An aspartate, charged among its oily leucine and isoleucine neighbours, marks one binding site on an archaeal DUF424 domain-containing protein. That protein is our target, and the binder is a nanobody. All structures here are computed, and each effect rests on how a prediction rates the interface, with nothing measured.

The target sequence is MILVKIHKSQDKEIISLCDKDLIGKTLQDGEIHLEVSESFYKGDEIKDEKELLDLLEKCPNINILGKESVEFAIKNNIIEKSNIIKIKGVPYAIKVAL

The starting nanobody is EVQLVESGGGLVQPGGSLRLSCAASGRSIKNYNMGWFRQAPGKGRELVASILAKGGRTYYPDSVEGRFTISRDNAKRMVYLQMNSLRAEDTAVYYCAADEGGPLFNLPAYWGQGTQVTVSS

Predicted starting complex, target first:
């Protein structure tokens, strides 16, 4: 299940996509604990893929966390594989159109 | 407020190396996640290296891992990108960026003006 949250700050807009099962978890990288920020990633469930794709086409600035969310974005040509960073096996990407 | 200025770009042959620098002014960068983005013609800016404020952890996409190394010197307010084994597909404008203090890079608040890297045989 993918969560979607729209962020507007001054003149910037970005959409976050995050796997629901990552909310409230901590990504552990050795001694460092990287908390999945609920304020940034805990958005609404999107049940309709077409509605989500229409939203993403209108906002080219995206931040994506999790295997399901990243696979959806790659499948739909929202991001390229060259954008993917793995944080201890968890895929992550950010893309900004300026 | 943080101002970022990149330098060190240029023309290099495939297999060569470059070191990019990012000078920060205004405020200390100690608590910022810092990163390098690149933008090839006709594409968006993509994150190619990040160094987190917490623990100094670094992350890279597979396309550059093992070839690029990000580092920071908070006392000098500098961020660096060492680029080795450069390929034609690394040709882009490289931007230094700062993000306010989350555990991960979320939404870059500050950007430099960019420095051109061209890898051409």

Residues are numbered sequentially along each chain, without an antibody numbering scheme. Every mutation is in the binder, and each step is compared with the parent, the best design so far.

Binder L52, in CDR2, packs against target L34. Is L52Y expected to increase affinity? No, a decrease is expected. The tyrosine rests on target I32 instead, and binder Y59 also loses touch with L34. The ring may be too bulky for this spot, and the parent keeps its leucine.

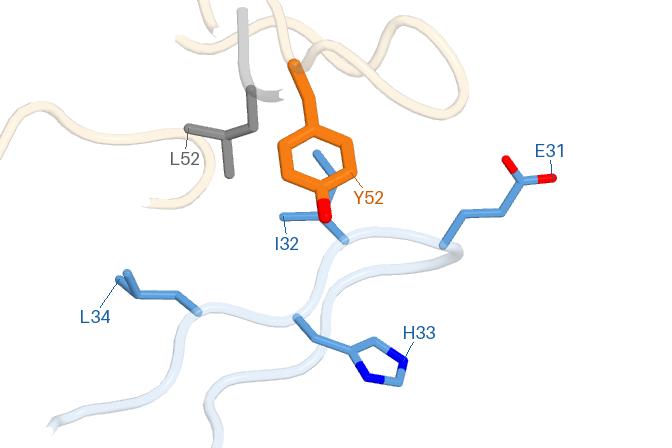
L52Y beside target I32 and L34, with the old side chain gray, the new one orange and target residues blue. Throughout, dashed lines are the polar contacts of just the one model drawn; the text goes by what most predictions agree on, which may be fewer bonds.

In CDR3, binder N106 lies against target F40 and hydrogen-bonds through its backbone to target N63, while binder L107 packs on target I14. Could you order N106K with L107N without worrying about losing binding? No, predicted binding drops. Those contacts survive, and N107 even adds a hydrogen bond to target K12, so contacts alone do not explain the loss. Placing charged or polar groups beside hydrophobic residues may be costly, but neither mutation is tested alone.

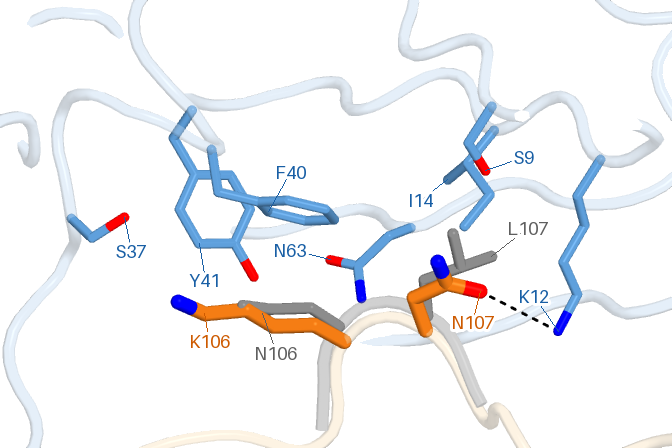
N106K and L107N near target K12, I14, F40 and N63.

Binder P103, also in CDR3, leans on target L34 and E35. Does P103N make the binder less effective? No, it is predicted to be about equally effective. The asparagine keeps E35 and lets go of L34, which suggests that the proline ring is dispensable in this parent. With nothing gained, P103 stays.

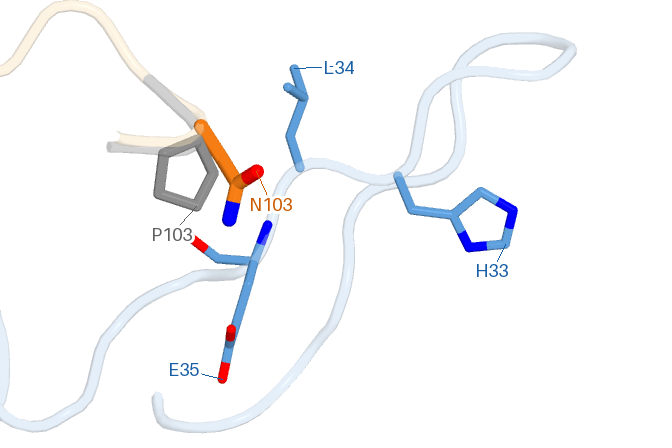
P103N with target H33, L34 and E35.

Binder Y59, in CDR2, hydrogen-bonds to target D29 and packs against it and target L34, I85 and I87. What should we expect from Y59K together with N106D, which replaces the asparagine on target F40? Binding is likely to be greatly impaired. The complex can no longer be modelled with confidence. Lysine could pair with D29 but offers no flat ring, and aspartate brings charge close to F40, so either could be responsible.

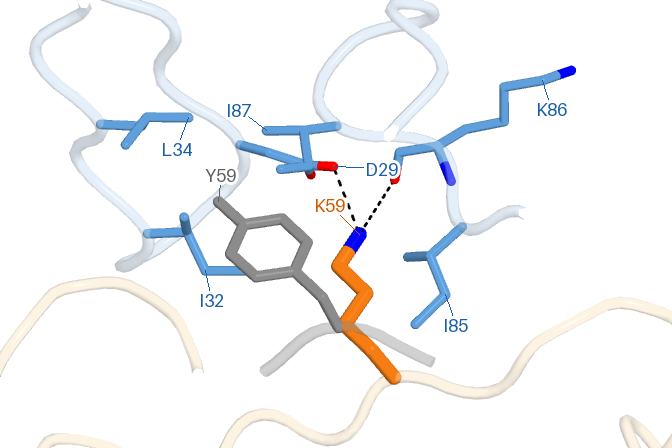
Y59K among target D29, L34, I85 and I87.

Further along CDR3, binder P108 packs on target I94 and makes a backbone hydrogen bond to target K12, which binder A109 only grazes. Does P108W with A109L compromise recognition? Yes, severely in the prediction, and no reliable binding position emerges. The larger side chains may crowd the target, or the loop may need proline's stiffness. The pair cannot tell us which.

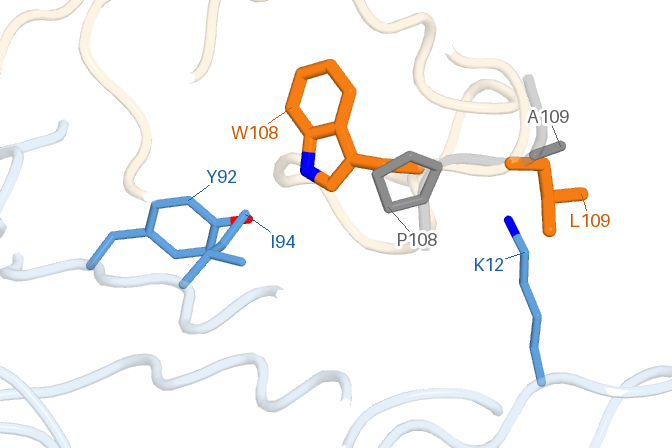
P108W and A109L near target K12, Y92 and I94.

Binder Y59 bridges target D29 and the hydrophobic residues nearby. Is Y59H expected to increase affinity? No, a large decrease is expected, with no dependable model of the complex. Histidine is aromatic and can hydrogen-bond, but it is shorter and more polar than tyrosine. It probably cannot reach the aspartate while covering target L34, I85 and I87.

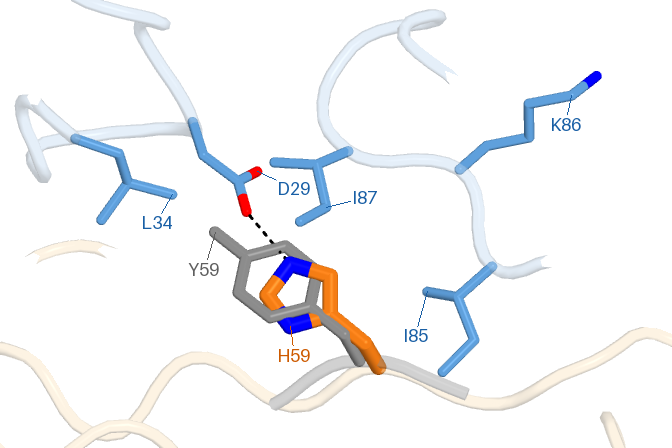
Y59H with target D29, L34, I85 and I87.

The backbone of binder F105, in CDR3, hydrogen-bonds to target N63 and Y92. Is F105K safe to order? No, predicted binding falls sharply, and the binder's placement becomes uncertain. Lysine has the same backbone atoms, so those bonds do not explain the result. Perhaps the hydrophobic ring holds the loop in the shape that presents them.

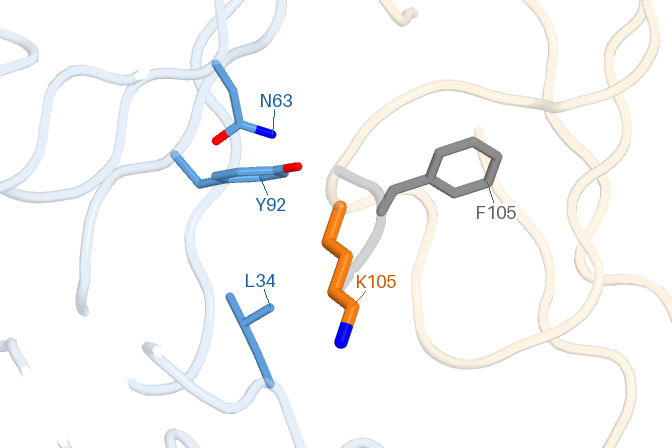
F105K near target L34, N63 and Y92.

F105H puts a different ring on that backbone facing target N63 and Y92. Does it render the binder less effective? Yes, it is predicted to be far less effective, again without a trustworthy complex. Taken with the lysine result, this suggests that a ring is not enough, and that the position needs phenylalanine's size or nonpolar character.

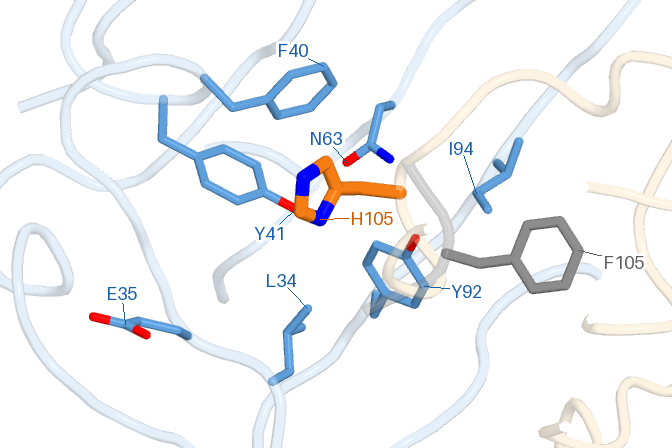
F105H among target F40, Y41, N63, Y92 and I94.

How is binding expected to fare with Y59W and N106D, replacing the tyrosine bonded to target D29 and the asparagine on target F40? It is likely much weaker than the parent's, and the prediction settles on no convincing arrangement. Tryptophan is wider than tyrosine and lacks its hydroxyl, but the new aspartate could also be at fault. The starting design remains the parent.

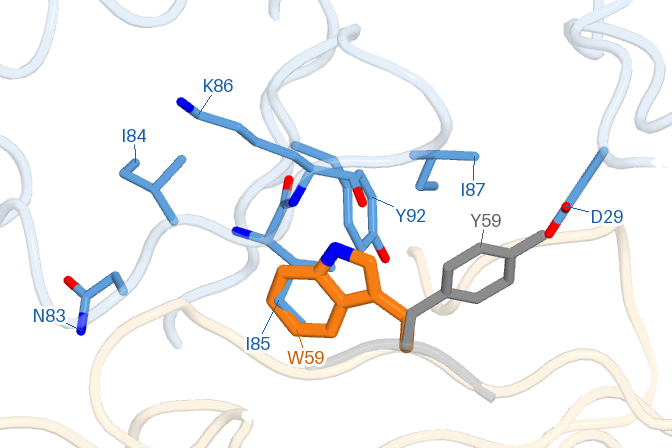
Y59W, laid onto the earlier design's pose, near target D29, I85 and I87.

Binder K54, in CDR2, only brushes target I32 and H33. Does K54R compromise recognition? No, predicted recognition improves. The arginine packs on target I32 and L34, hydrogen-bonds to the backbone of H33 and forms a salt bridge with E35. Its longer reach and broad charged tip probably let it engage groups that lysine misses. K54R is carried into the new parent.

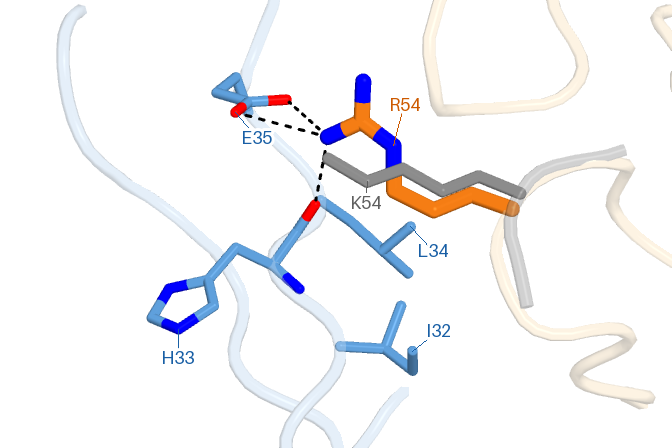
K54R with target I32, H33, L34 and E35.

Binder N106 still rests on target F40, its backbone bonded to target N63. Is N106G expected to raise affinity? No, a large fall is expected. The glycine makes only glancing contact with target N63, Y92 and I94. Over in CDR2, binder R54 also loses its hold on target H33, L34 and E35. Removing the side chain probably loosens CDR3 and shifts the way the whole binder sits.

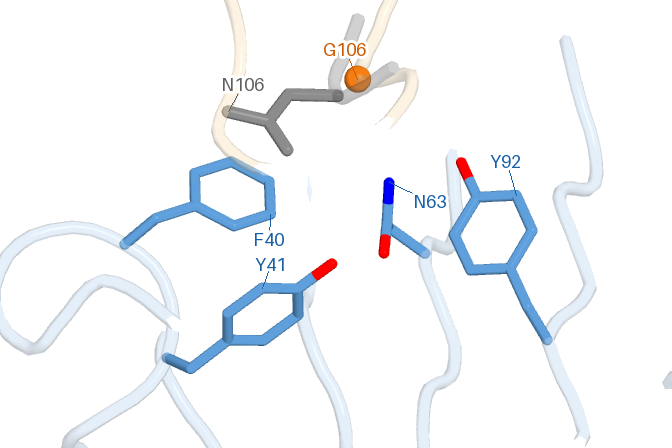
N106G near target F40, Y41, N63 and Y92.

Back in CDR2, binder L52 packs on target L34. Could you order L52I without fear of losing binding? Yes, predicted binding improves. Isoleucine touches both target I32 and L34. Binder Y59 gains packing on target D29, and binder P103 on target Y41 and I87, although R54 gives up its contacts with target I32, H33 and L34. A compact, branched side chain seems to fit where tyrosine does not, and L52I joins K54R in the parent.

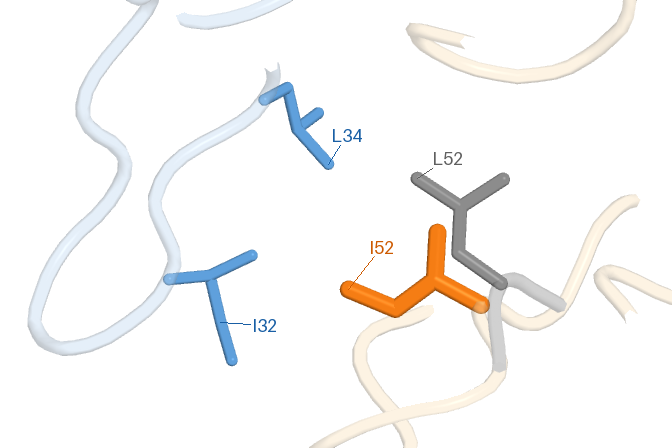
L52I against target I32 and L34.

Binder I52 now covers target I32 and L34, and N106 meets target F40 and N63. Does I52P with N106G make the binder less effective? Yes, far less in the prediction, which yields no credible complex. Proline may distort the backbone at the start of CDR2. However, N106G was already very damaging alone, so the proline's share is unknown.

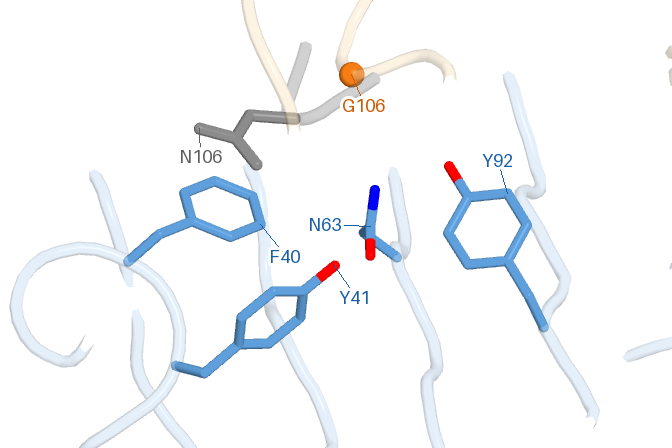
N106G with target F40, Y41, N63 and Y92.

In this parent, binder L104 nestles against target I85, I87 and Y92, next to the F105 backbone bonded to target N63 and Y92. What is the expected result of L104G with F105K? Binding is likely to be heavily impaired, and no firm placement is found. Glycine would strip away hydrophobic packing, but F105K had a similar effect on its own, so this step cannot establish the leucine's worth.

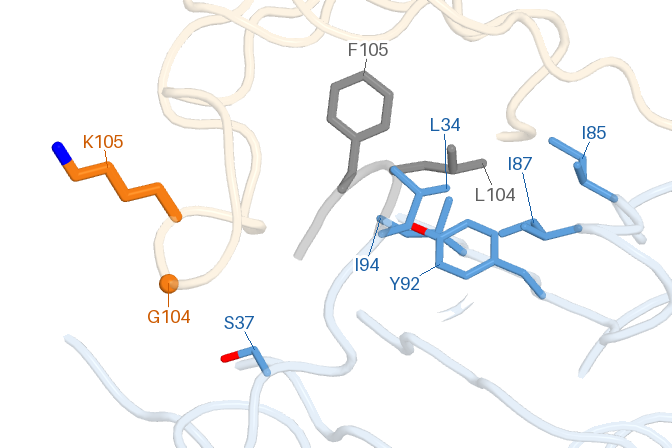
L104G and F105K, laid onto the earlier design's pose, near target I85, I87 and Y92.

Binder R57, in CDR2, forms a salt bridge with target D29, bonds to its backbone and packs on it and target I32. Does R57T, paired with N106G at target F40, compromise recognition? Yes, predicted recognition suffers greatly, and the binding position is left in doubt. Threonine is short and uncharged, so it cannot keep the salt bridge. Once again, though, N106G could account for the loss.

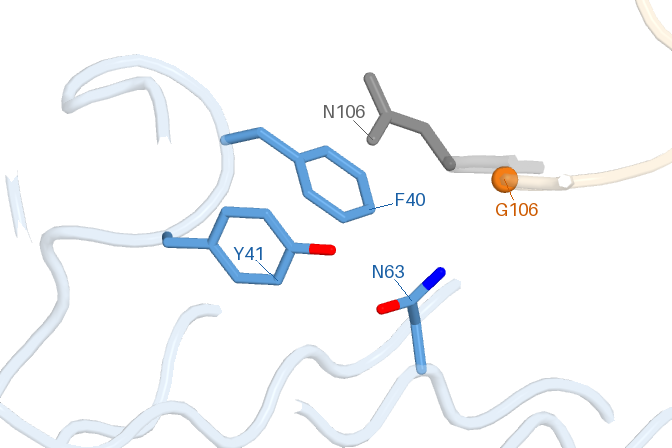
N106G beside target F40, Y41 and N63.

Binder Y59 continues to span target D29, L34, I85 and I87. Is Y59V expected to increase affinity? No, a steep decrease is expected, and the modelled complex is unreliable. Valine is hydrophobic, but it has little reach and nothing to offer the aspartate. Oiliness alone appears insufficient here.

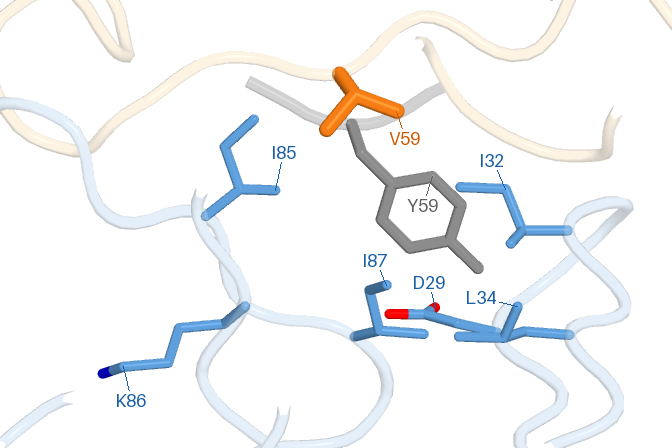
Y59V among target D29, I32, L34, I85 and I87.

Can Y59G, which removes the side chain touching those same target residues, be ordered without concern? No, predicted binding drops a long way, with no clear docking position. Glycine supplies neither packing nor a hydroxyl. Together with histidine and valine, it suggests that tyrosine suits the site by combining length, a broad ring and a hydrogen-bonding tip.

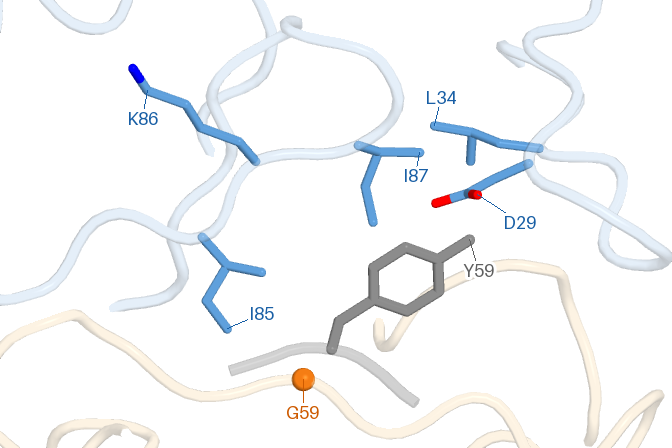
Y59G near target D29, L34, I85 and I87.

Neither binder T58 in CDR2 nor binder E100 in CDR3 makes lasting contact with the target. Does T58A with E100K render the binder less effective? No, it is predicted to be more effective. The new residues also stay off the target, while binder K43 loses a salt bridge to target E80 and binder R57 loses packing on target D29. The contacts therefore do not explain the gain. Loop shape or overall charge may matter, but neither mutation can take the credit alone, and both are kept.

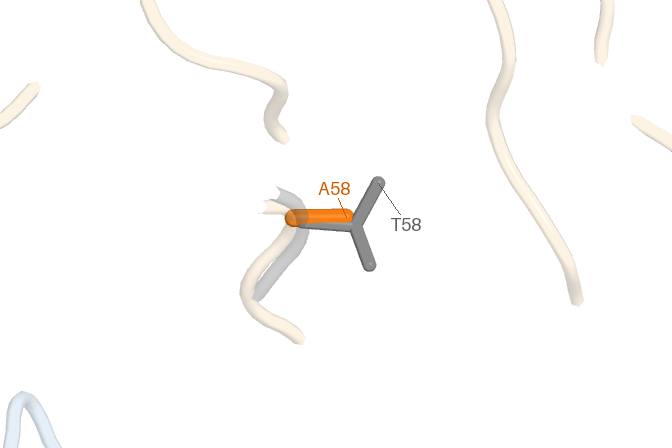
T58A, with no target residue close enough to be drawn.

The best design thus carries L52I, K54R, T58A and E100K. It is predicted to bind far better than the start, with a confidently modelled interface.

Its sequence is EVQLVESGGGLVQPGGSLRLSCAASGRSIKNYNMGWFRQAPGKGRELVASIIARGGRAYYPDSVEGRFTISRDNAKRMVYLQMNSLRAEDTAVYYCAADKGGPLFNLPAYWGQGTQVTVSS

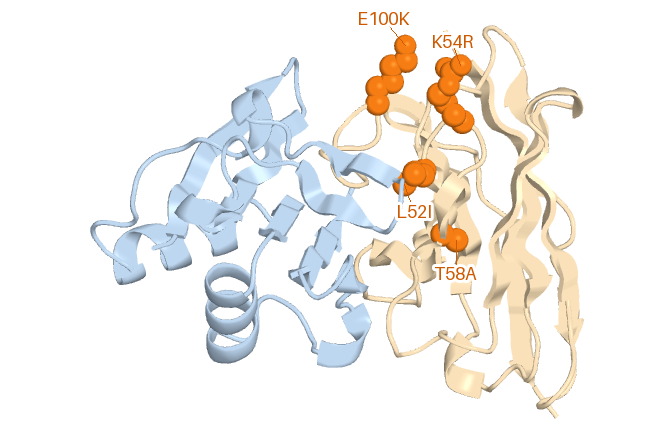
The whole final complex, with the target pale blue, the binder pale orange and side chains that differ from the start as orange spheres.

For this target, the predictions favor hydrophobic cover with polar groups placed precisely at its edges. In CDR2, they favor tyrosine at binder position 59, bonding to target D29 while covering target L34, I85 and I87, and isoleucine at 52 against target I32 and L34. Binder R57 also pairs with D29, though its contribution is not isolated. Arginine is favored over lysine at 54, even though its contacts do not persist in the final model.

In CDR3, the predictions favor keeping F105 and N106, whose backbones bond to target N63, with the asparagine resting on target F40. Binder P103, L104 and L107 supply hydrophobic packing, although position 103 accepts asparagine in the starting design. The framework extends the interface, with binder F37, L47, P61 and W111 lying on target I85, I94 and V96, and the backbone of binder R45 bonding to that of V96. Away from the contacts, A58 and K100 are favored as a pair.

The predictions argue against shrinking Y59, putting lysine or histidine at 105, glycine at 106 or tyrosine at 52, and enlarging 108 and 109 together.